# Side-chain replacements in an antibody against a molybdopterin synthase subunit

The target was a eukaryotic molybdopterin synthase sulfur carrier subunit: MQIKVLYFAKSREVAGVNEQTFELGDGAHTEDLLAQIIAAHPALDSVMKTCVFALNQEYVRPQDKEALKDGDEVAIIPPLSGG

The starting binder was an antibody Fv: VH: EVQLVQSGAEVKKPGASVKVSCKASGYTSTEYHIYWVRQAPGQGLEWIGEIFVELGAKNFNEKFKSRATLTVDTSTSTAYLELSSLRSEDTAVYYCARSDDDVYWGQGTLVTVSS VL: DIQMTQSPSSLSASVGDRVTITCKASQNVLNLLAWFQQKPGKAPKGLIRSASTLQSGVPSRFSGSGSGTDFTLTISSLQPEDFATYYCQQSYSKSPTFGQGTKVEIK

A model of the two together, with the target as the first chain:
Amino acid sequence: MQIKVLYFAKSREVAGVNEQTFELGDGAHTEDLLAQIIAAHPALDSVMKTCVFALNQEYVRPQDKEALKDGDEVAIIPPLSGG
Amino acid sequence: EVQLVQSGAEVKKPGASVKVSCKASGYTSTEYHIYWVRQAPGQGLEWIGEIFVELGAKNFNEKFKSRATLTVDTSTSTAYLELSSLRSEDTAVYYCARSDDDVYWGQGTLVTVSS
Amino acid sequence: DIQMTQSPSSLSASVGDRVTITCKASQNVLNLLAWFQQKPGKAPKGLIRSASTLQSGVPSRFSGSGSGTDFTLTISSLQPEDFATYYCQQSYSKSPTFGQGTKVEIK
């Protein structure tokens, strides 16, 4: 399945790109995507500890293990309040 | 300097709706959250929900999800909370806050719900 | 929801005292914890983000520590303007929650 990732704020600065497409196996979830993002951008490891995913504009944490499907968009947005 | 200025106090009857505005100034980026918190008289702080302004992505406290609407008008830099089906226990000061790194708060809007 | 429990609920202290306020989360929130100050009749003001990072313009007598479930706000030398109620907030879960508050009174 193909997942489009959009980077914002600190994650965009560190990744050096605005967006990126990842190829994942069937049955993948948000933790699998996080692992691929960090593999592609090791410098994001510390940033991603506090960032939030917006899966098709719904807030999730990667550890929520939300199922992904082909064509999903995941935005990497700044931490919630205070973070 | 970042400022958040909220609309004035409101008095509503049970069953009505209220729409509170929150105008941001001194900041031009849209890569931030606006979130809403309320405080009933003599009580603590209760989170209502938030919106990531750049995308319009929203997140709600389940308690309010069916009655709360969050919107942003980027042309006026104004966020809105609309709360419907008001009850007396919705009487509170409603605050907006902006969050990206530091957190900045509006001055609050008193909403009183009474017969 | 993640419950945030503050201790003490209130305290009285003299100018110059070291004041410590604790916040305990019902489950691990990593370092995604903030501290806010609220004076009577005023909006909350941000003090600490990410458990230990001081917000811009906040006096250095304020500090935060902890991770996981146990967090501390410290005022190293209490000043008259520090009379307020202090709240912690976790932002780890999708539904951020506040502690019940700690009222600090100046003698």
């Amino acid at each position: 399945m193909q997942i489009k990732v959009l980077y914002f704020a600190k994650s965009r600065e560190v990744a050096g790109v605005n967006e990126q497409t990842f190829e994942l196996g069937d049955g993948a979830h948000t933790e699998d995507l996080l692992a691929q993002i960090i593999a592609a951008h090791p410098a994001l490891d510390s940033v991603m500890k506090t960032c939030v995913f917006a899966l098709n504009q719904e807030y999730v944490r990667p550890q929520d293990k939300e199922a992904l499907k082909d064509g999903d968009e995941v935005a990497i947005i700044p931490p919630l309040s205070g973070g | 300097e970042v400022q958040l200025v909220q609309s004035g106090a409101e008095v509503k009857k049970p069953g009505a709706s209220v729409k509170v505005s929150c105008k941001a100034s001194g900041y031009t980026s849209t890569e931030y959250h606006i979130y809403w918190v309320r405080q009933a008289p003599g009580q603590g702080l209760e989170w209502i929900g938030e919106i990531f302004v750049e995308l319009g992505a929203k997140n709600f406290n389940e308690k309010f999800k069916s009655r709360a609407t969050l919107t942003v008008d980027t042309s006026t830099s104004t966020a809105y909370l609309e709360l419907s089906s008001l009850r007396s226990e919705d009487t509170a000061v409603y605050y907006c806050a902006r969050s990206d790194d530091d957190v900045y708060w509006g001055q609050g809007t008193l909403v009183t719900v009474s017969s | 929801d993640i419950q945030m429990t503050q201790s003490p609920s209130s305290l009285s202290a003299s100018v110059g005292d070291r004041v410590t306020i604790t916040c305990k989360a019902s489950q691990n929130v990593l370092n995604l914890l903030a501290w806010f100050q609220q004076k009577p009749g005023k909006a909350p003001k941000g003090l600490i983000r990410s458990a230990s990072t001081l917000q811009s313009g906040v006096p250095s007598r304020f500090s935060g520590s902890g991770s996981g479930t146990d967090f501390t706000l410290t005022i190293s030398s209490l000043q008259p303007e520090d009379f307020a109620t202090y709240y912690c907030q976790q932002s780890y879960s999708k539904s951020p929650t506040f502690g019940q508050g700690t009222k600090v009174e100046i003698k």

Residues are numbered sequentially along each chain, and binder residues are labelled heavy or light. All structures and outcomes were computed by prediction, and none was measured.

The site combined an aromatic and aliphatic surface, including target F8, Y59 and I77, with the target's tail, P78 to G83. Heavy F52 rested on target F8, I77 and P78, while heavy E31 formed a salt bridge with target R12. The tail lay between the heavy and light chains.

## Heavy L55V/G56S

With heavy L55V/G56S in place, the binder was predicted to outbind the starting design. Both replacements lay in CDR-H2. Heavy V55 kept leucine's packing on target F8 and added a backbone hydrogen bond to target Q57, while heavy S56, like the glycine, only grazed Q57. The shorter side chain may have let the loop settle closer, although neither replacement was tested alone. This became the best design so far.

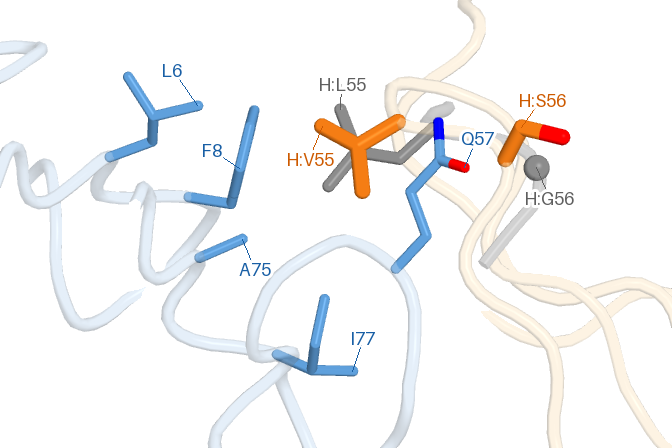
Heavy L55V/G56S near target F8, Q57 and A75, with old side chains gray, new ones orange and target residues blue. Only one of the repeated predictions is pictured each time, with dashes for its possible hydrogen bonds; the description keeps to bonds found in a majority of the models.

## Heavy V55T

With heavy V55T applied, predicted binding was reduced. Threonine kept both the packing on target F8 and the backbone bond to Q57. It resembles valine in shape but trades a methyl for a hydroxyl, which probably suited this nonpolar patch less well. Valine stayed.

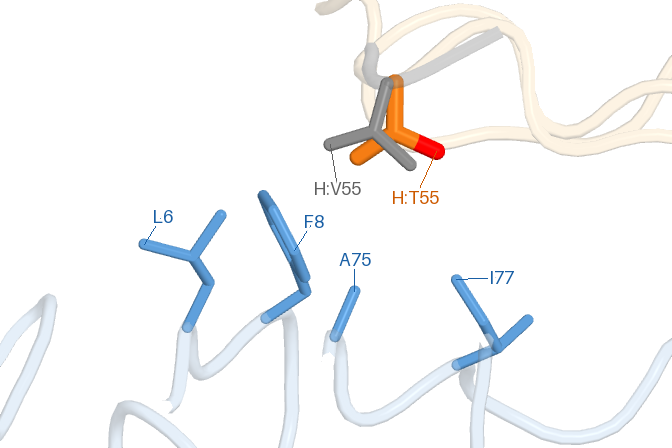
Heavy V55T beside target L6, F8, A75 and I77.

## Heavy V103T

The heavy V103T variant showed essentially unchanged binding in the model. Either side chain at this CDR-H3 position only brushed target S81, so the new hydroxyl presumably mattered little. The replacement was not kept.

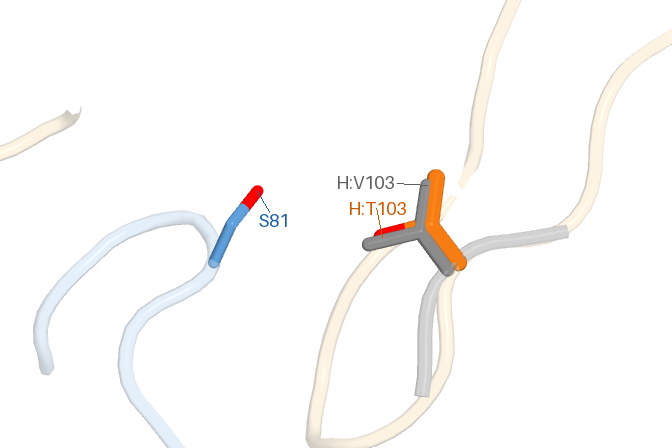
Heavy V103T near target S81.

## Heavy V103L and light S50H

Incorporating heavy V103L and light S50H was predicted to reduce affinity. Both positions had been marginal to the interface. Heavy L103 now packed on target S81, and light H50, in CDR-L2, lay against target G83 and hydrogen-bonded to its backbone. These added contacts did not explain the decline, though crowding of the tail was possible. The pair was dropped.

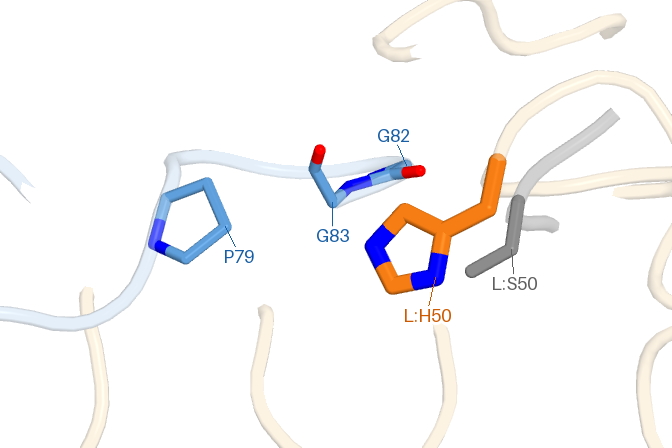
Light S50H near target P79, G82 and G83.

## Light S50I/S91A

Here light S50I/S91A kept predicted binding steady. Light I50 remained at the fringe of the tail. In CDR-L3, light A91 packed on target L80 as serine had, suggesting that this contact needed no hydroxyl. Neither replacement was retained.

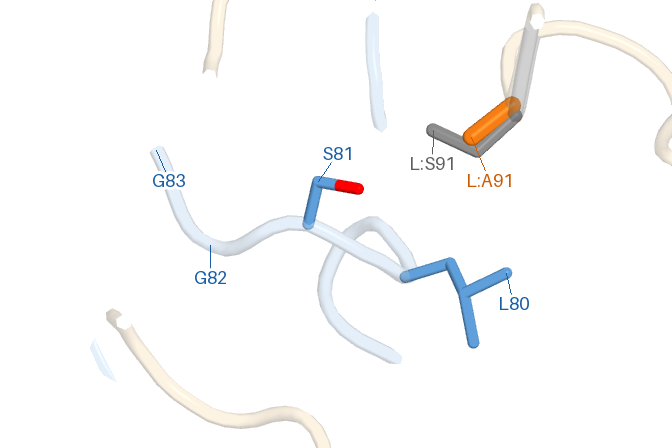
Light S91A near target L80 and S81.

## Heavy D100Y/D102L and light L32H/S50Q

In silico, the affinity of the heavy D100Y/D102L, light L32H/S50Q variant fell far below that of the best design so far. Heavy Y100 packed on target P79, but the position's backbone bond to S81 vanished. Heavy L102 leaned on target S81. Light H32 lost leucine's packing on target P79 and bonded to the G83 backbone, while light Q50 made a backbone bond with G82.

Losing the CDR-H3 aspartates and adding bulk may have disturbed the tail's seating, but no single replacement could be blamed. All were discarded.

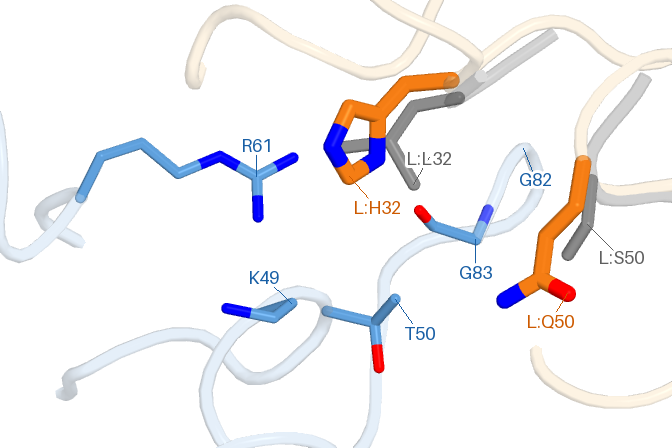
Light L32H/S50Q near target T50, G82 and G83, with the old binder laid onto the new pose.

## Heavy S99I

With heavy S99I in place, the binder was predicted to match the best design so far. This CDR-H3 serine had hydrogen-bonded to the backbone of target S81, whereas isoleucine packed on L80. The polar loss and nonpolar gain may have cancelled. Serine stayed.

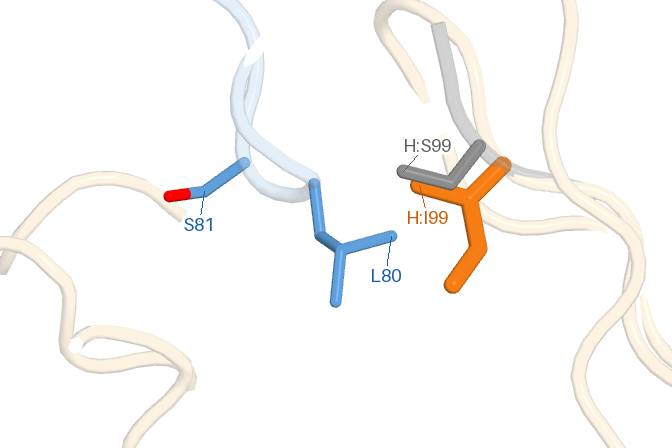
Heavy S99I beside target L80 and S81.

## Light L33Y/S50N

With light L33Y/S50N applied, predicted binding was maintained. Light L33 and S50 had only skimmed target G82 and G83. Afterwards, light Y33 had no lasting contact and N50 just reached target S81, so little was apparently at stake. The pair was not kept.

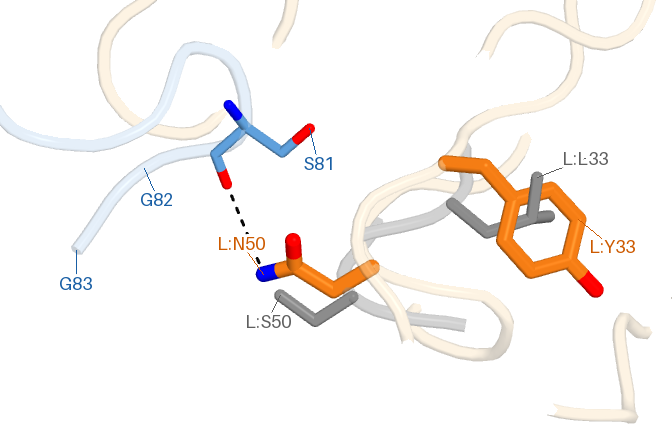
Light L33Y/S50N near target S81, G82 and G83.

## Heavy K58R and light N31D

The heavy K58R, light N31D variant showed about the same modelled binding. Heavy position 58 bonded to target Q57 backbone to backbone, which arginine did as readily as lysine. Light D31 lost asparagine's faint contact with target G83. The best design so far was unchanged.

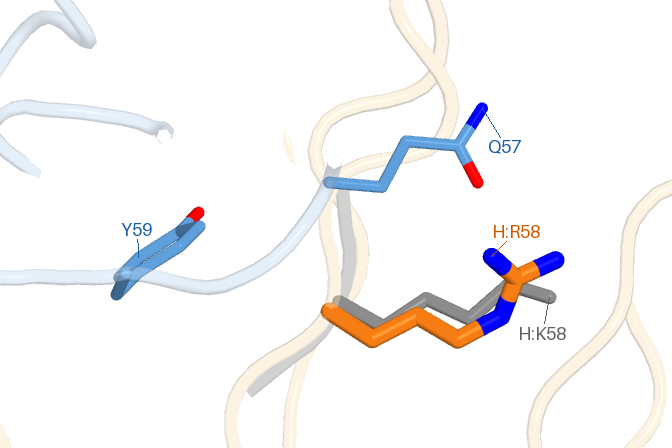
Heavy K58R near target Q57 and Y59.

## Heavy S99D

Incorporating heavy S99D was predicted to boost affinity. Aspartate preserved serine's bond to the target S81 backbone, added a bond to the S81 side chain, and packed on L80. A short carboxylate can accept hydrogen bonds from both an amide and a hydroxyl, so it plausibly supplied the packing seen with isoleucine while improving the polar fit. Heavy E50 also bonded to target Y59, but that had happened with isoleucine too. This became the best design so far.

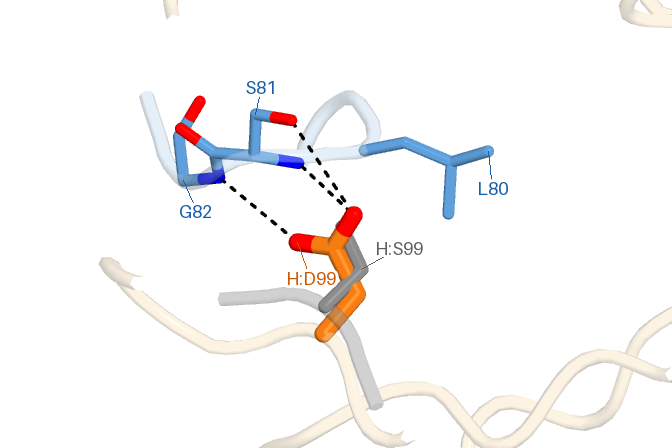
Heavy S99D beside target L80, S81 and G82.

## Heavy Y32S/E54A/K58R and light K94L

Here heavy Y32S/E54A/K58R with light K94L raised predicted binding. In CDR-L3, light K94 had packed on target Y59 and R61 and formed a salt bridge with D64, but its positive charge sat close to that of R61. Leucine gave up the bridge, removed the like-charge pairing and extended the packing to target V52.

Heavy A54 still touched target F8, heavy R58 kept the backbone bond to Q57, and heavy position 32 had no lasting contact before or after. Less charge against nonpolar surfaces may have helped, but the gain belonged to the whole set, which was carried forward.

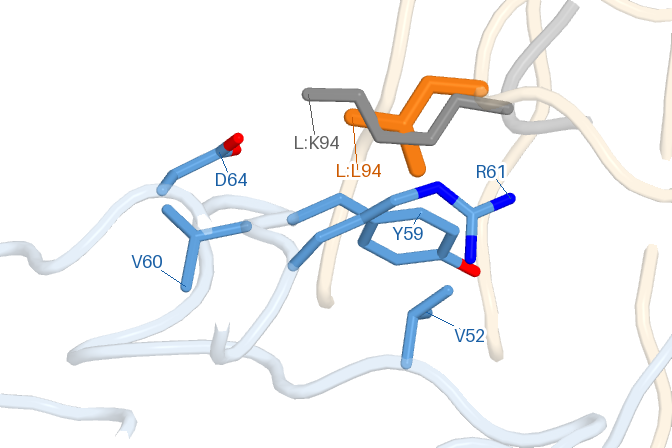
Light K94L near target V52, Y59, R61 and D64.

## Heavy R58K

In silico, the heavy R58K variant's affinity was on par with the best design so far. The backbone bond to target Q57 survived this reversion, suggesting that arginine had contributed little to the preceding gain. It nevertheless stayed.

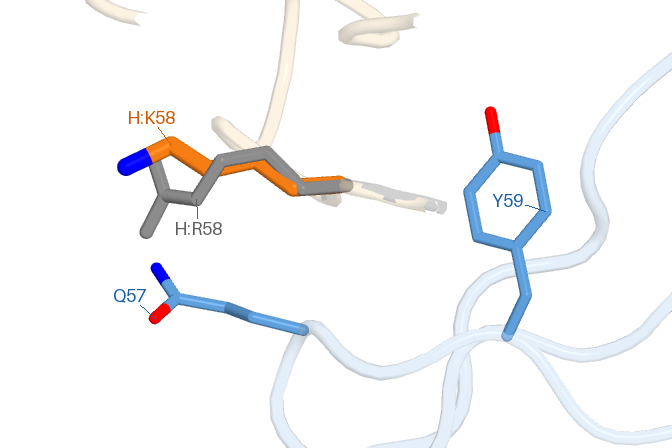
Heavy R58K near target Q57 and Y59.

## Heavy V55I/A57W/N59F and light S91M

With heavy V55I/A57W/N59F and light S91M in place, the binder was predicted to underperform the best design so far by a wide margin. Previously, heavy V55 had packed on target F8 and A75, heavy A57 on Q57 and Y59, heavy N59 on Y59, and light S91 on L80. The candidate could not be placed reliably, so its contacts were unknown. Every replacement enlarged a side chain already against the target, making overcrowding a reasonable guess. None was kept.

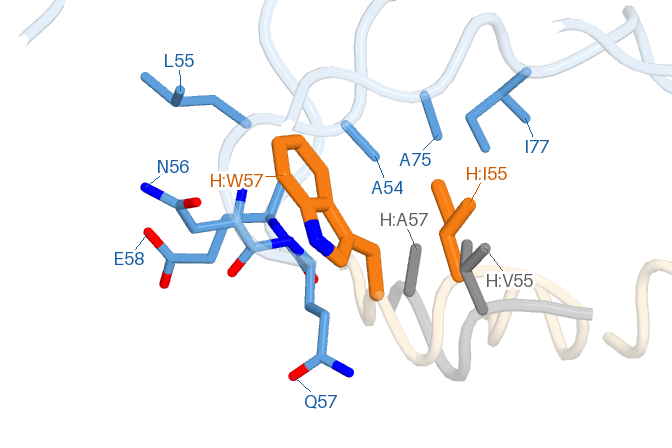
Heavy V55I/A57W near target Q57, A75 and I77, with the variant laid onto the earlier design's pose.

## Heavy D101S

With heavy D101S applied, binding was expected to hold level. Both side chains made only glancing contact with target S81, so this CDR-H3 charge seemed dispensable. The replacement was not adopted.

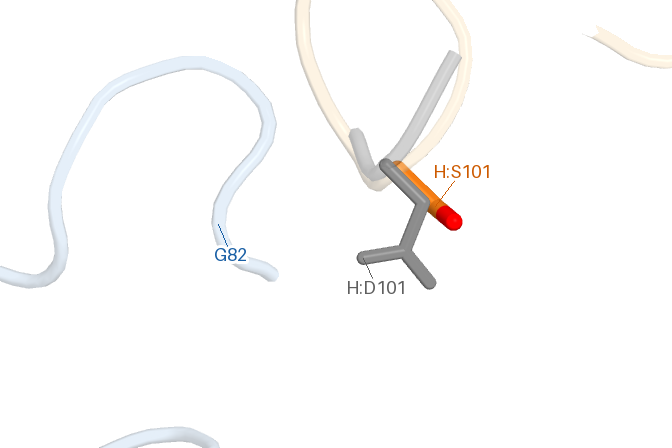
Heavy D101S near target G82.

## Heavy V103T and light S52T/Y92G/S95L

The heavy V103T, light S52T/Y92G/S95L variant showed no real change in computed binding. Heavy T103 again brushed target S81, and light positions 52 and 95 stayed clear of the target. Light G92 lost only tyrosine's faint contacts with target K49 and R61. These peripheral replacements were left behind.

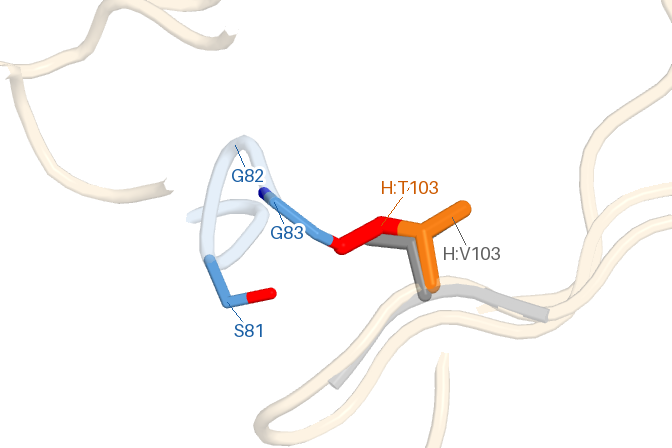
Heavy V103T near target S81, G82 and G83.

## Heavy F52Y and light Y92Q/L94K/P96Y

Incorporating heavy F52Y and light Y92Q/L94K/P96Y was not predicted to alter affinity. Heavy Y52 preserved the ring's packing on target F8, I77 and P78. Light Q92 made no lasting contact, and light Y96 packed on target L80, which proline had only grazed. Light K94 lost target V52 and regained both the D64 salt bridge and its closeness to R61.

Either the other replacements compensated for lysine, or leucine had mattered less than its contacts suggested. The set was not kept.

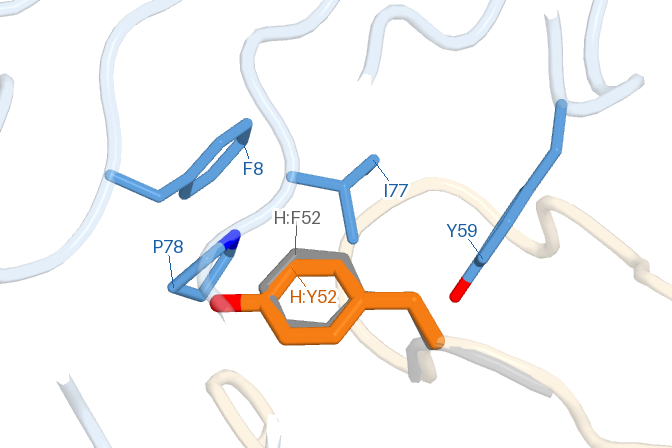
Heavy F52Y beside target F8, Y59, I77 and P78.

## Heavy D99R and light S50N

Here heavy D99R with light S50N lowered predicted binding. Heavy R99 still packed on target L80 but lost aspartate's hydrogen bonds to S81. Light N50 also lost the bond that serine now made to the S81 backbone, and light R49 no longer packed there. Since light S50N had appeared in an earlier neutral pair, the long, positive arginine was the likelier cause, though it was not isolated. Both replacements were dropped.

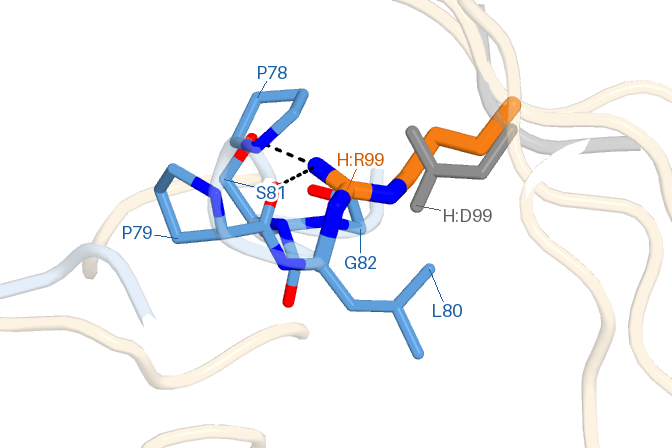
Heavy D99R near target L80, S81 and G82.

## Light L30Y/N31D

In silico, the light L30Y/N31D variant's affinity was level with the best design so far. In CDR-L1, light Y30 packed on target K49 and T50, which leucine had scarcely reached, while position 31 stayed out of contact. Extra packing at this edge brought no evident benefit, and the pair was not kept.

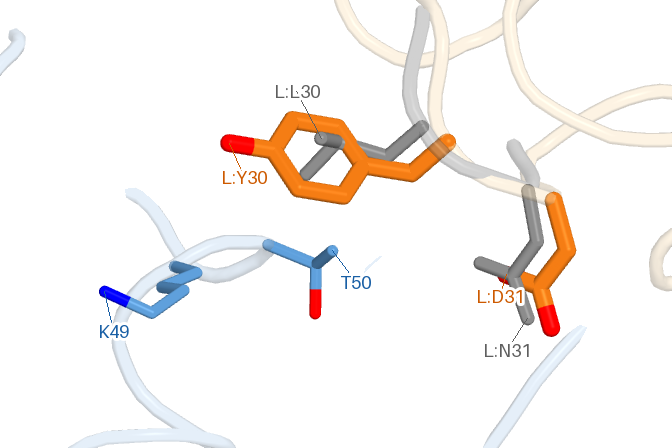
Light L30Y/N31D near target K49 and T50.

## The overall best design

The best design carried heavy Y32S/E54A/L55V/G56S/K58R/S99D and light K94L: VH: EVQLVQSGAEVKKPGASVKVSCKASGYTSTESHIYWVRQAPGQGLEWIGEIFVAVSARNFNEKFKSRATLTVDTSTSTAYLELSSLRSEDTAVYYCARDDDDVYWGQGTLVTVSS VL: DIQMTQSPSSLSASVGDRVTITCKASQNVLNLLAWFQQKPGKAPKGLIRSASTLQSGVPSRFSGSGSGTDFTLTISSLQPEDFATYYCQQSYSLSPTFGQGTKVEIK

It was predicted to bind far better than the start, with a confidently modelled interface.

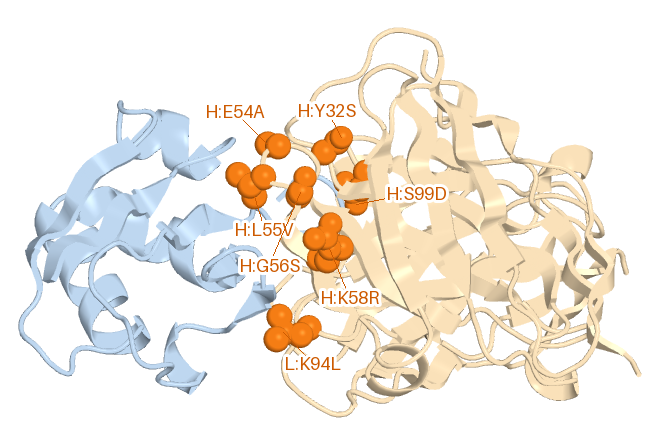
The final complex, with the target pale blue, the binder pale orange and side chains that differ from the start shown as orange spheres.

## What the target wanted from a binder

The predictions favored nonpolar cover for target F8 and its neighbors: an aromatic ring at heavy 52 and a compact hydrophobic side chain at heavy 55, where valine outperformed threonine. Heavy 55 and 58 held target Q57 through their backbones. Heavy A57 and N59 packed on target Y59, while the salt bridge from heavy E31 to target R12 and the bond from heavy E50 to target Y59 were present but never directly tested.

At the tail, the clearest preference was for aspartate at heavy 99, bonding to target S81 while packing on L80 alongside heavy H33, Y35 and light S91. Leucine at light 94 suited target V52, Y59 and R61, though its individual benefit remained uncertain.

The predictions argued against a polar side chain at heavy 55, probably against arginine at heavy 99, and against enlarging several residues at once around the tail or along CDR-H2. Changes at the rim mostly made no difference, and added contacts alone did not ensure better predicted binding.